Designing a nanobody against an FKBP-type domain of mouse FKBP10

This site on the FKBP-type domain of the mouse prolyl isomerase FKBP10 posed a mixed chemical problem. Aromatic and aliphatic side chains sat beside acidic and basic ones, so a binder had to cover a greasy surface while compensating any polar groups it took away from water.

Target sequence: GDFIRYHYNCSLLDGTRLFSSHDYEAPQEITLGANKVIEGLDRGLQGMCVGERRQLIVPPHLAHGENGARGVPGSAVLLFEVELVSRE

Starting nanobody: EVQLVESGGGVVQPGGSLRLSCAASGFTFRLYEMYWYRQAAGIERELIASIIGPGKPKYVDSVKGRFTISRDNSENTMYLQMNSLRAEDTGLYYCASGAALVYRPREDVDYWGQGTLVTVSS

Predicted structure:
Amino acid sequence: GDFIRYHYNCSLLDGTRLFSSHDYEAPQEITLGANKVIEGLDRGLQGMCVGERRQLIVPPHLAHGENGARGVPGSAVLLFEVELVSRE
Amino acid sequence: EVQLVESGGGVVQPGGSLRLSCAASGFTFRLYEMYWYRQAAGIERELIASIIGPGKPKYVDSVKGRFTISRDNSENTMYLQMNSLRAEDTGLYYCASGAALVYRPREDVDYWGQGTLVTVSS
């Protein structure tokens, strides 16, 4: 249930860049466990220490599924590089 | 509640310019991707420009080089500068927004404005 601020970079496993929180020029904000983000990201952010960097491999059923989304192929496995900025 | 309010539409001659604005409220503006869509009579609404952060604009080919999307996160406002307007640019221009895809598995657009009319005619 912690409120966190974090950064992420998201790519396909082949290295194709998809999105980055740095493009918003601000850390992203969520309450962990509140189902506010794709499940694979929520799970992967659990237990991080402030300043920690982590790599997450997120299967499609914990992300955008068989159908994908705009800019995300269907059935994509996502590679996230995340950094926890703050925790409350 | 969320509001997206467009302004700046009007009647211009071909080759003219207009600047559209979209004032946003009711959500954390800086965390949302912002879009301009347009709809000509009898045609489906089409995406024409999008912007994630102040330096990350994207355009469809038909407007590239003529239109400039920008945003001011301190004012919760997005803009569309339209230059070298053509008759085919006539239509209803909508502001739209969507949370980053990490917040939603399947949504590109969460909120729509009511639209502002742009008429390009001689």

All structures and binding outcomes here were predicted by computer, and none was measured. Numbering runs sequentially along each chain, without an antibody scheme, and mutations always refer to the binder.

In the starting model, the binder's CDR3 placed Val102 against target Tyr8, Leu41 and Phe80, which I'll call the pocket. Its CDR2 lay along target Asp23 to Glu25, while binder Glu33, Tyr35 and Asp108 gathered around target Arg70.

1. After I52H+A100F+V102L+Y103F, the predicted interface was far less stable than the starting one. Binder Ile52 and Ala100 had rested against target Tyr24, Val102 had occupied the pocket, and Tyr103 had hydrogen-bonded to target Gln28 and Glu29. Added bulk or the missing tyrosine hydroxyl could have hurt, but the variant gave no reliable pose to inspect.

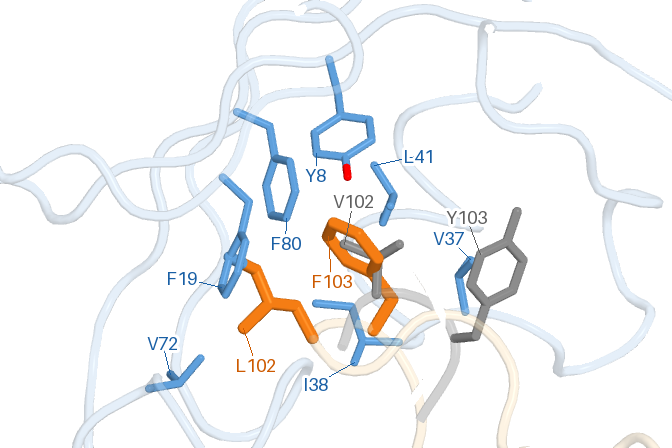
Y103F and V102L near target Tyr8, Val37 and Phe80, with old side chains in gray, new ones in orange and target residues in blue. Throughout, dashed lines are the polar contacts of just the one model drawn; the text counts only contacts that most of the models share.

2. By the model's reckoning, L31Y+V102M was a much weaker binder than the starting design. Binder Leu31 in CDR1 had touched target Gln28, and both it and the pocket valine became larger. The variant could not be placed with confidence, so crowding was only a guess.

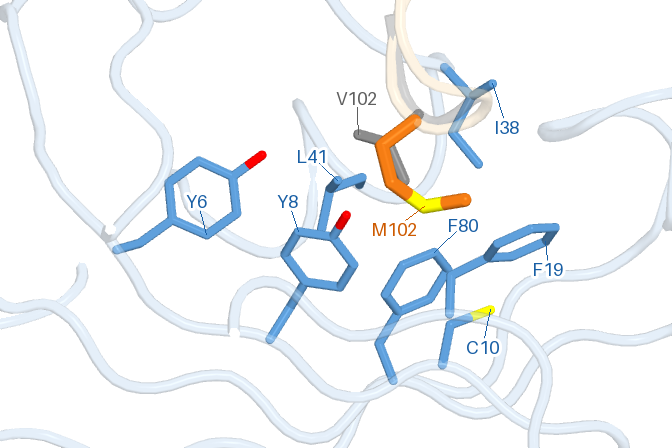
V102M with target Tyr8, Phe19, Leu41 and Phe80.

3. G55R+A100P+V102T+R106G gave a better predicted binder and became the best design so far. Binder Thr102, close to valine in shape, kept the pocket contacts and the backbone hydrogen bond to target Ile38. Binder Pro100 lay against target Gln28 instead of Tyr24, and Arg55 in CDR2 gained a backbone hydrogen bond to target Glu25. Binder position 106 lost only a glancing contact. Proline may have stiffened CDR3, but no mutation could be credited alone.

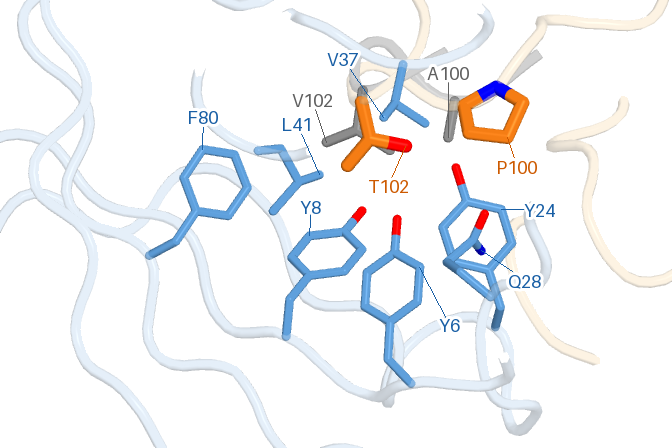
V102T and A100P with target Tyr8, Tyr24, Gln28 and Phe80.

4. The modelled interface after Y35D+A99W was less stable than that of variant 3. Binder Asp35 replaced a hydrogen bond to target Arg70 with a salt bridge, and Trp99 in CDR3 left Arg70 for target Tyr8, Gln28 and Val37. However, the pose shifted, and binder Gly53 lost its backbone bond to target Asp23. Accommodating the large indole may have cost more than the new contacts returned.

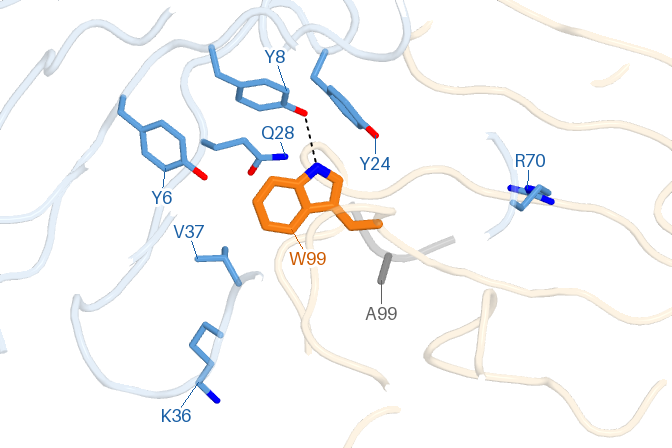
A99W with target Tyr8, Gln28, Val37 and Arg70.

5. The model rated P54R+P105G+D108E a weaker binder than variant 3. Where binder Pro54 had touched target Glu25, Arg54 hydrogen-bonded to target His22, Asp23 and Glu25, and binder Glu108 gained a backbone bond to target Arg70. Against that, binder Leu31 left target Gln28, and binder Glu107 lost a salt bridge to target Lys36. Glycine at 105 gave up proline's light contacts and may have loosened CDR3.

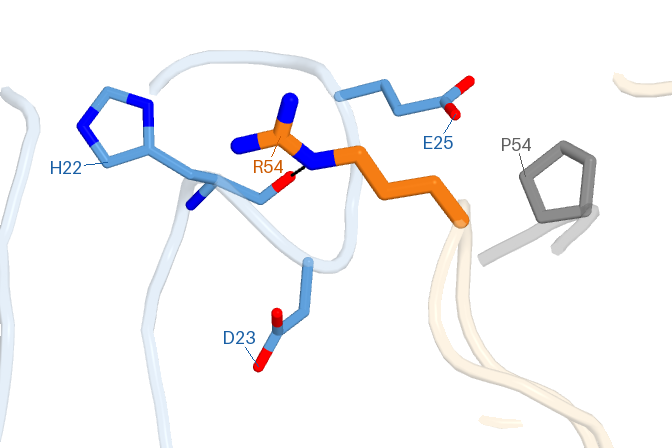
P54R near target His22, Asp23 and Glu25, with the old binder laid onto the new pose.

6. P54R+P57T+A99R made a better predicted binder than variant 3 and was carried forward. Binder Arg54 formed a backbone hydrogen bond to target Glu25. Neither Thr57 nor Arg99 held a lasting contact, though Ala99 had bonded to target Arg70. The gain may have been indirect, since that arginine acquired a salt bridge from binder Glu33 and packing from Tyr35. Variant 5 had shared those gains and P54R, however, so they did not fully explain the result.

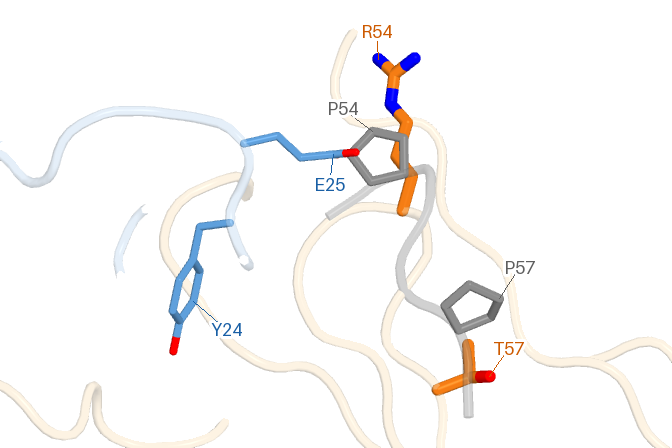
P54R and P57T with target Tyr24 and Glu25.

7. After Y32I+L101Q, the computed interface was more stable than in variant 6, making this the best design so far. Binder Gln101 kept leucine's contact with target Phe19 and the backbone bond to His64, and also lay against Arg70. Its polar amide plausibly suited this border between an aromatic ring and a charge. Binder Pro105 settled against target His64, while Arg54 lost its backbone bond to target Glu25. Binder position 32 only grazed target Tyr24 before and after, and its share was unclear.

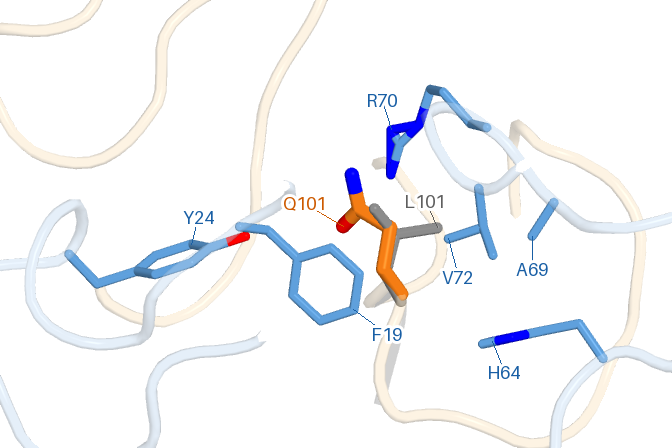
L101Q with target Phe19, His64 and Arg70.

8. By the model's reckoning, I32Y+I52P+Q101L bound far more weakly than variant 7. It undid the previous step and put a proline in CDR2, which kept isoleucine's contact with target Tyr24 but lost Asp23. Binder Glu33, Tyr35 and residue 101 all let go of target Arg70. Since the reversions alone would simply have restored variant 6, the large drop suggested that proline added a penalty of its own.

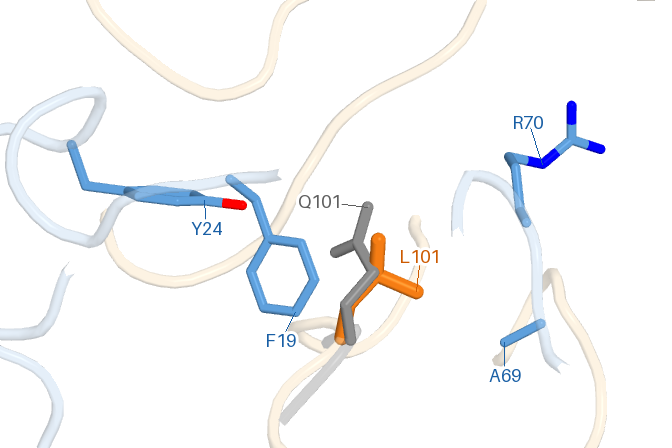
Q101L with target Phe19, Tyr24 and Arg70.

9. I32Y+R54P+T102V gave a poorer predicted binder than variant 7. Binder Val102 touched more than threonine had, adding target Phe19, Val37 and Phe80, and Tyr32 stayed marginal. But binder Pro54 could only rest against target Glu25, where arginine had formed a salt bridge, and binder Tyr35 lost its packing with target Arg70. The extra hydrophobic contact apparently did not cover those losses.

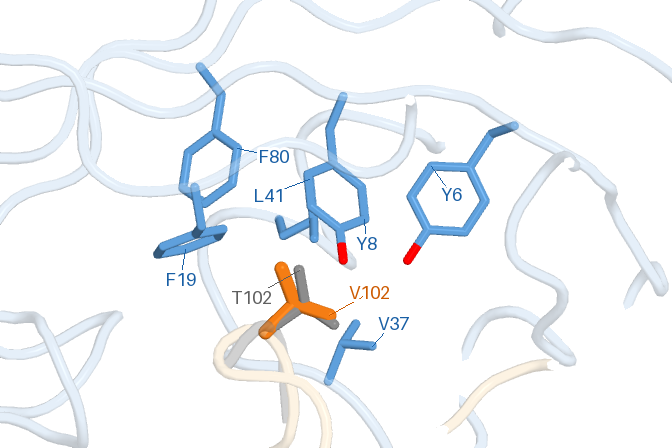
T102V with target Tyr8, Phe19, Val37, Leu41 and Phe80.

10. The interface after E33T+R54K+Q101L+T102S was predicted to be far less stable than in variant 7. The mutations removed the acid that paired with target Arg70 and altered the binder's partners for target Glu25, Phe19 and the pocket. No trustworthy pose emerged to show which change mattered.

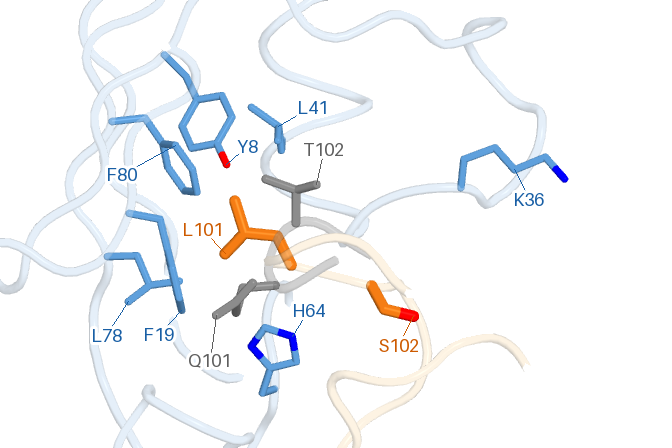
Q101L and T102S with target Tyr8, Phe19, Leu41 and His64.

11. The model judged E33Y+Q101E a much weaker binder than variant 7. Both new side chains hydrogen-bonded to target Tyr24, and neither kept its predecessor's contact with Arg70. Binder Tyr35 also lost its hydrogen bond to that arginine, and binder Arg30 its salt bridge to target Glu29. An acid at 101 seemingly could not stand in for the one at 33.

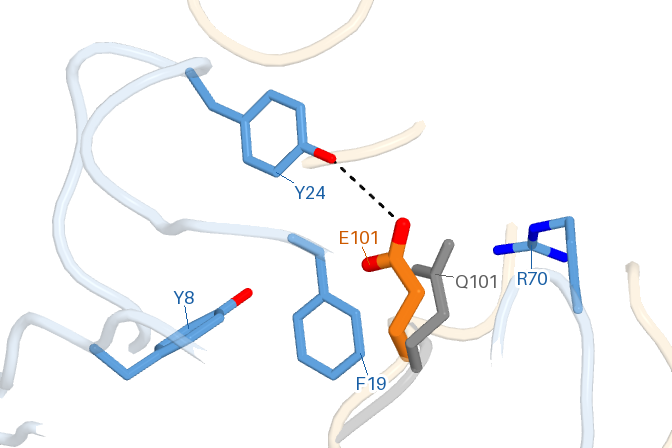
Q101E with target Phe19, Tyr24 and Arg70.

12. E33D+Q101L+T102S+E107G was expected to bind more poorly than variant 7. Binder Asp33 kept the charge but met target Tyr24 instead of Arg70, perhaps because it was one methylene too short. Binder Leu101 traded target Arg70 for Val72, while Ser102 hydrogen-bonded to target Tyr8 and Gln28 but lost Leu41. Binder position 107 had no stable contact in either form.

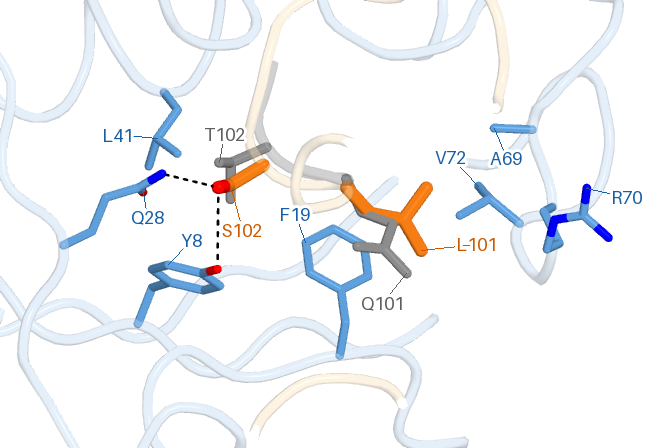
T102S and Q101L with target Tyr8, Phe19, Gln28 and Val72.

13. After E33T+R54K, the modelled interface was far less stable than in variant 7. Binder Thr33 exchanged the salt bridge to target Arg70 for a hydrogen bond to Tyr24, and Lys54, though still positive, hardly reached target Glu25. Target Arg70 gained a bond from binder Tyr37 but lost its bond from Tyr35 and its packing with Gln101. The lost salt bridges were the likely cause, though their effects could not be separated.

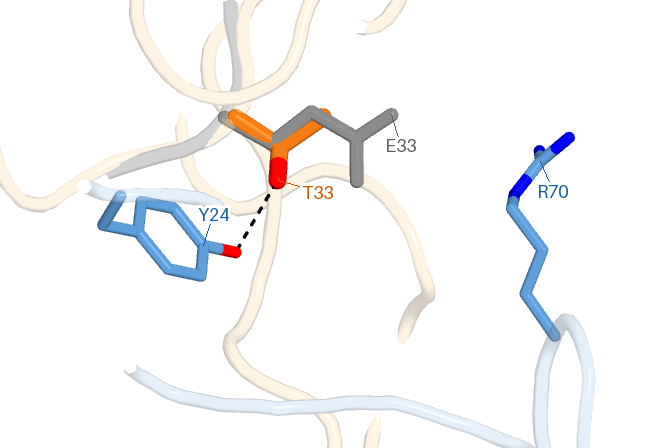
E33T with target Tyr24 and Arg70.

14. By the model's reckoning, E33Y+Q101K+T102F+R104N was a far weaker binder than variant 7. Binder Arg104 had lain along target Asn35, Lys36 and Val37. Besides shortening it, the variant removed an acid and added a base near target Arg70, and replaced the small pocket residue with a ring. Any of these could have hurt, but there was no dependable pose to check.

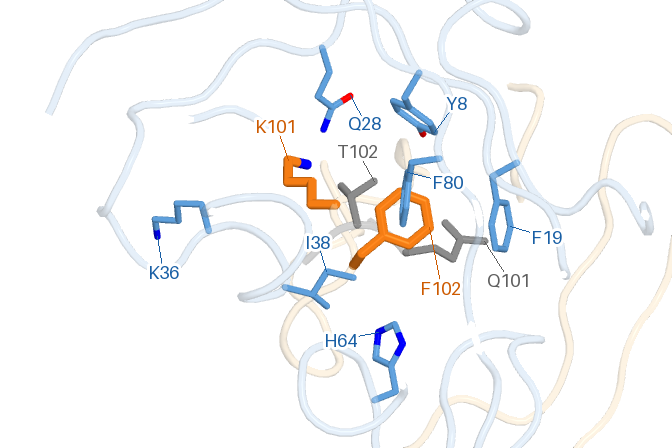
T102F and Q101K with target Tyr8, Phe19, His64 and Phe80.

The best design overall was variant 7, predicted to bind far better than the start and modelled with a confident interface. It carried Y32I+P54R+G55R+P57T+A99R+A100P+L101Q+V102T+R106G.

Final sequence: EVQLVESGGGVVQPGGSLRLSCAASGFTFRLIEMYWYRQAAGIERELIASIIGRRKTKYVDSVKGRFTISRDNSENTMYLQMNSLRAEDTGLYYCASGRPQTYRPGEDVDYWGQGTLVTVSS

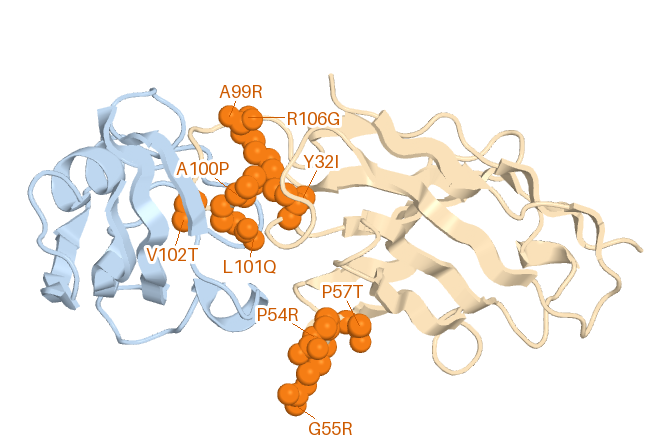
The final complex, with the target in pale blue, the binder in pale orange and side chains that differ from the start as orange spheres.

For this target, the predictions favored a compact, branched residue at binder position 102, threonine in the best design, with its side chain against target Tyr8 and Leu41 and its backbone bonded to Ile38. Beside it they favored neutral, polar Gln101 between target Phe19 and Arg70, with binder Tyr103 and Arg104 covering target Lys36 and Val37.

Outside the pocket, they favored matched charges with the right reach. Binder Glu33, supported by Tyr35, held target Arg70, while binder Arg54, Lys56 and Arg30 paired with target Glu25, Asp23 and Glu29, respectively. Binder Ile52 supplied aliphatic packing against target Tyr24.

The predictions went against every variant that replaced binder Glu33 or Ile52, or put leucine, methionine, phenylalanine or serine at 102, although those mutations always came with others. They generally preferred keeping the contacts around target Arg70 to trading them for new ones elsewhere.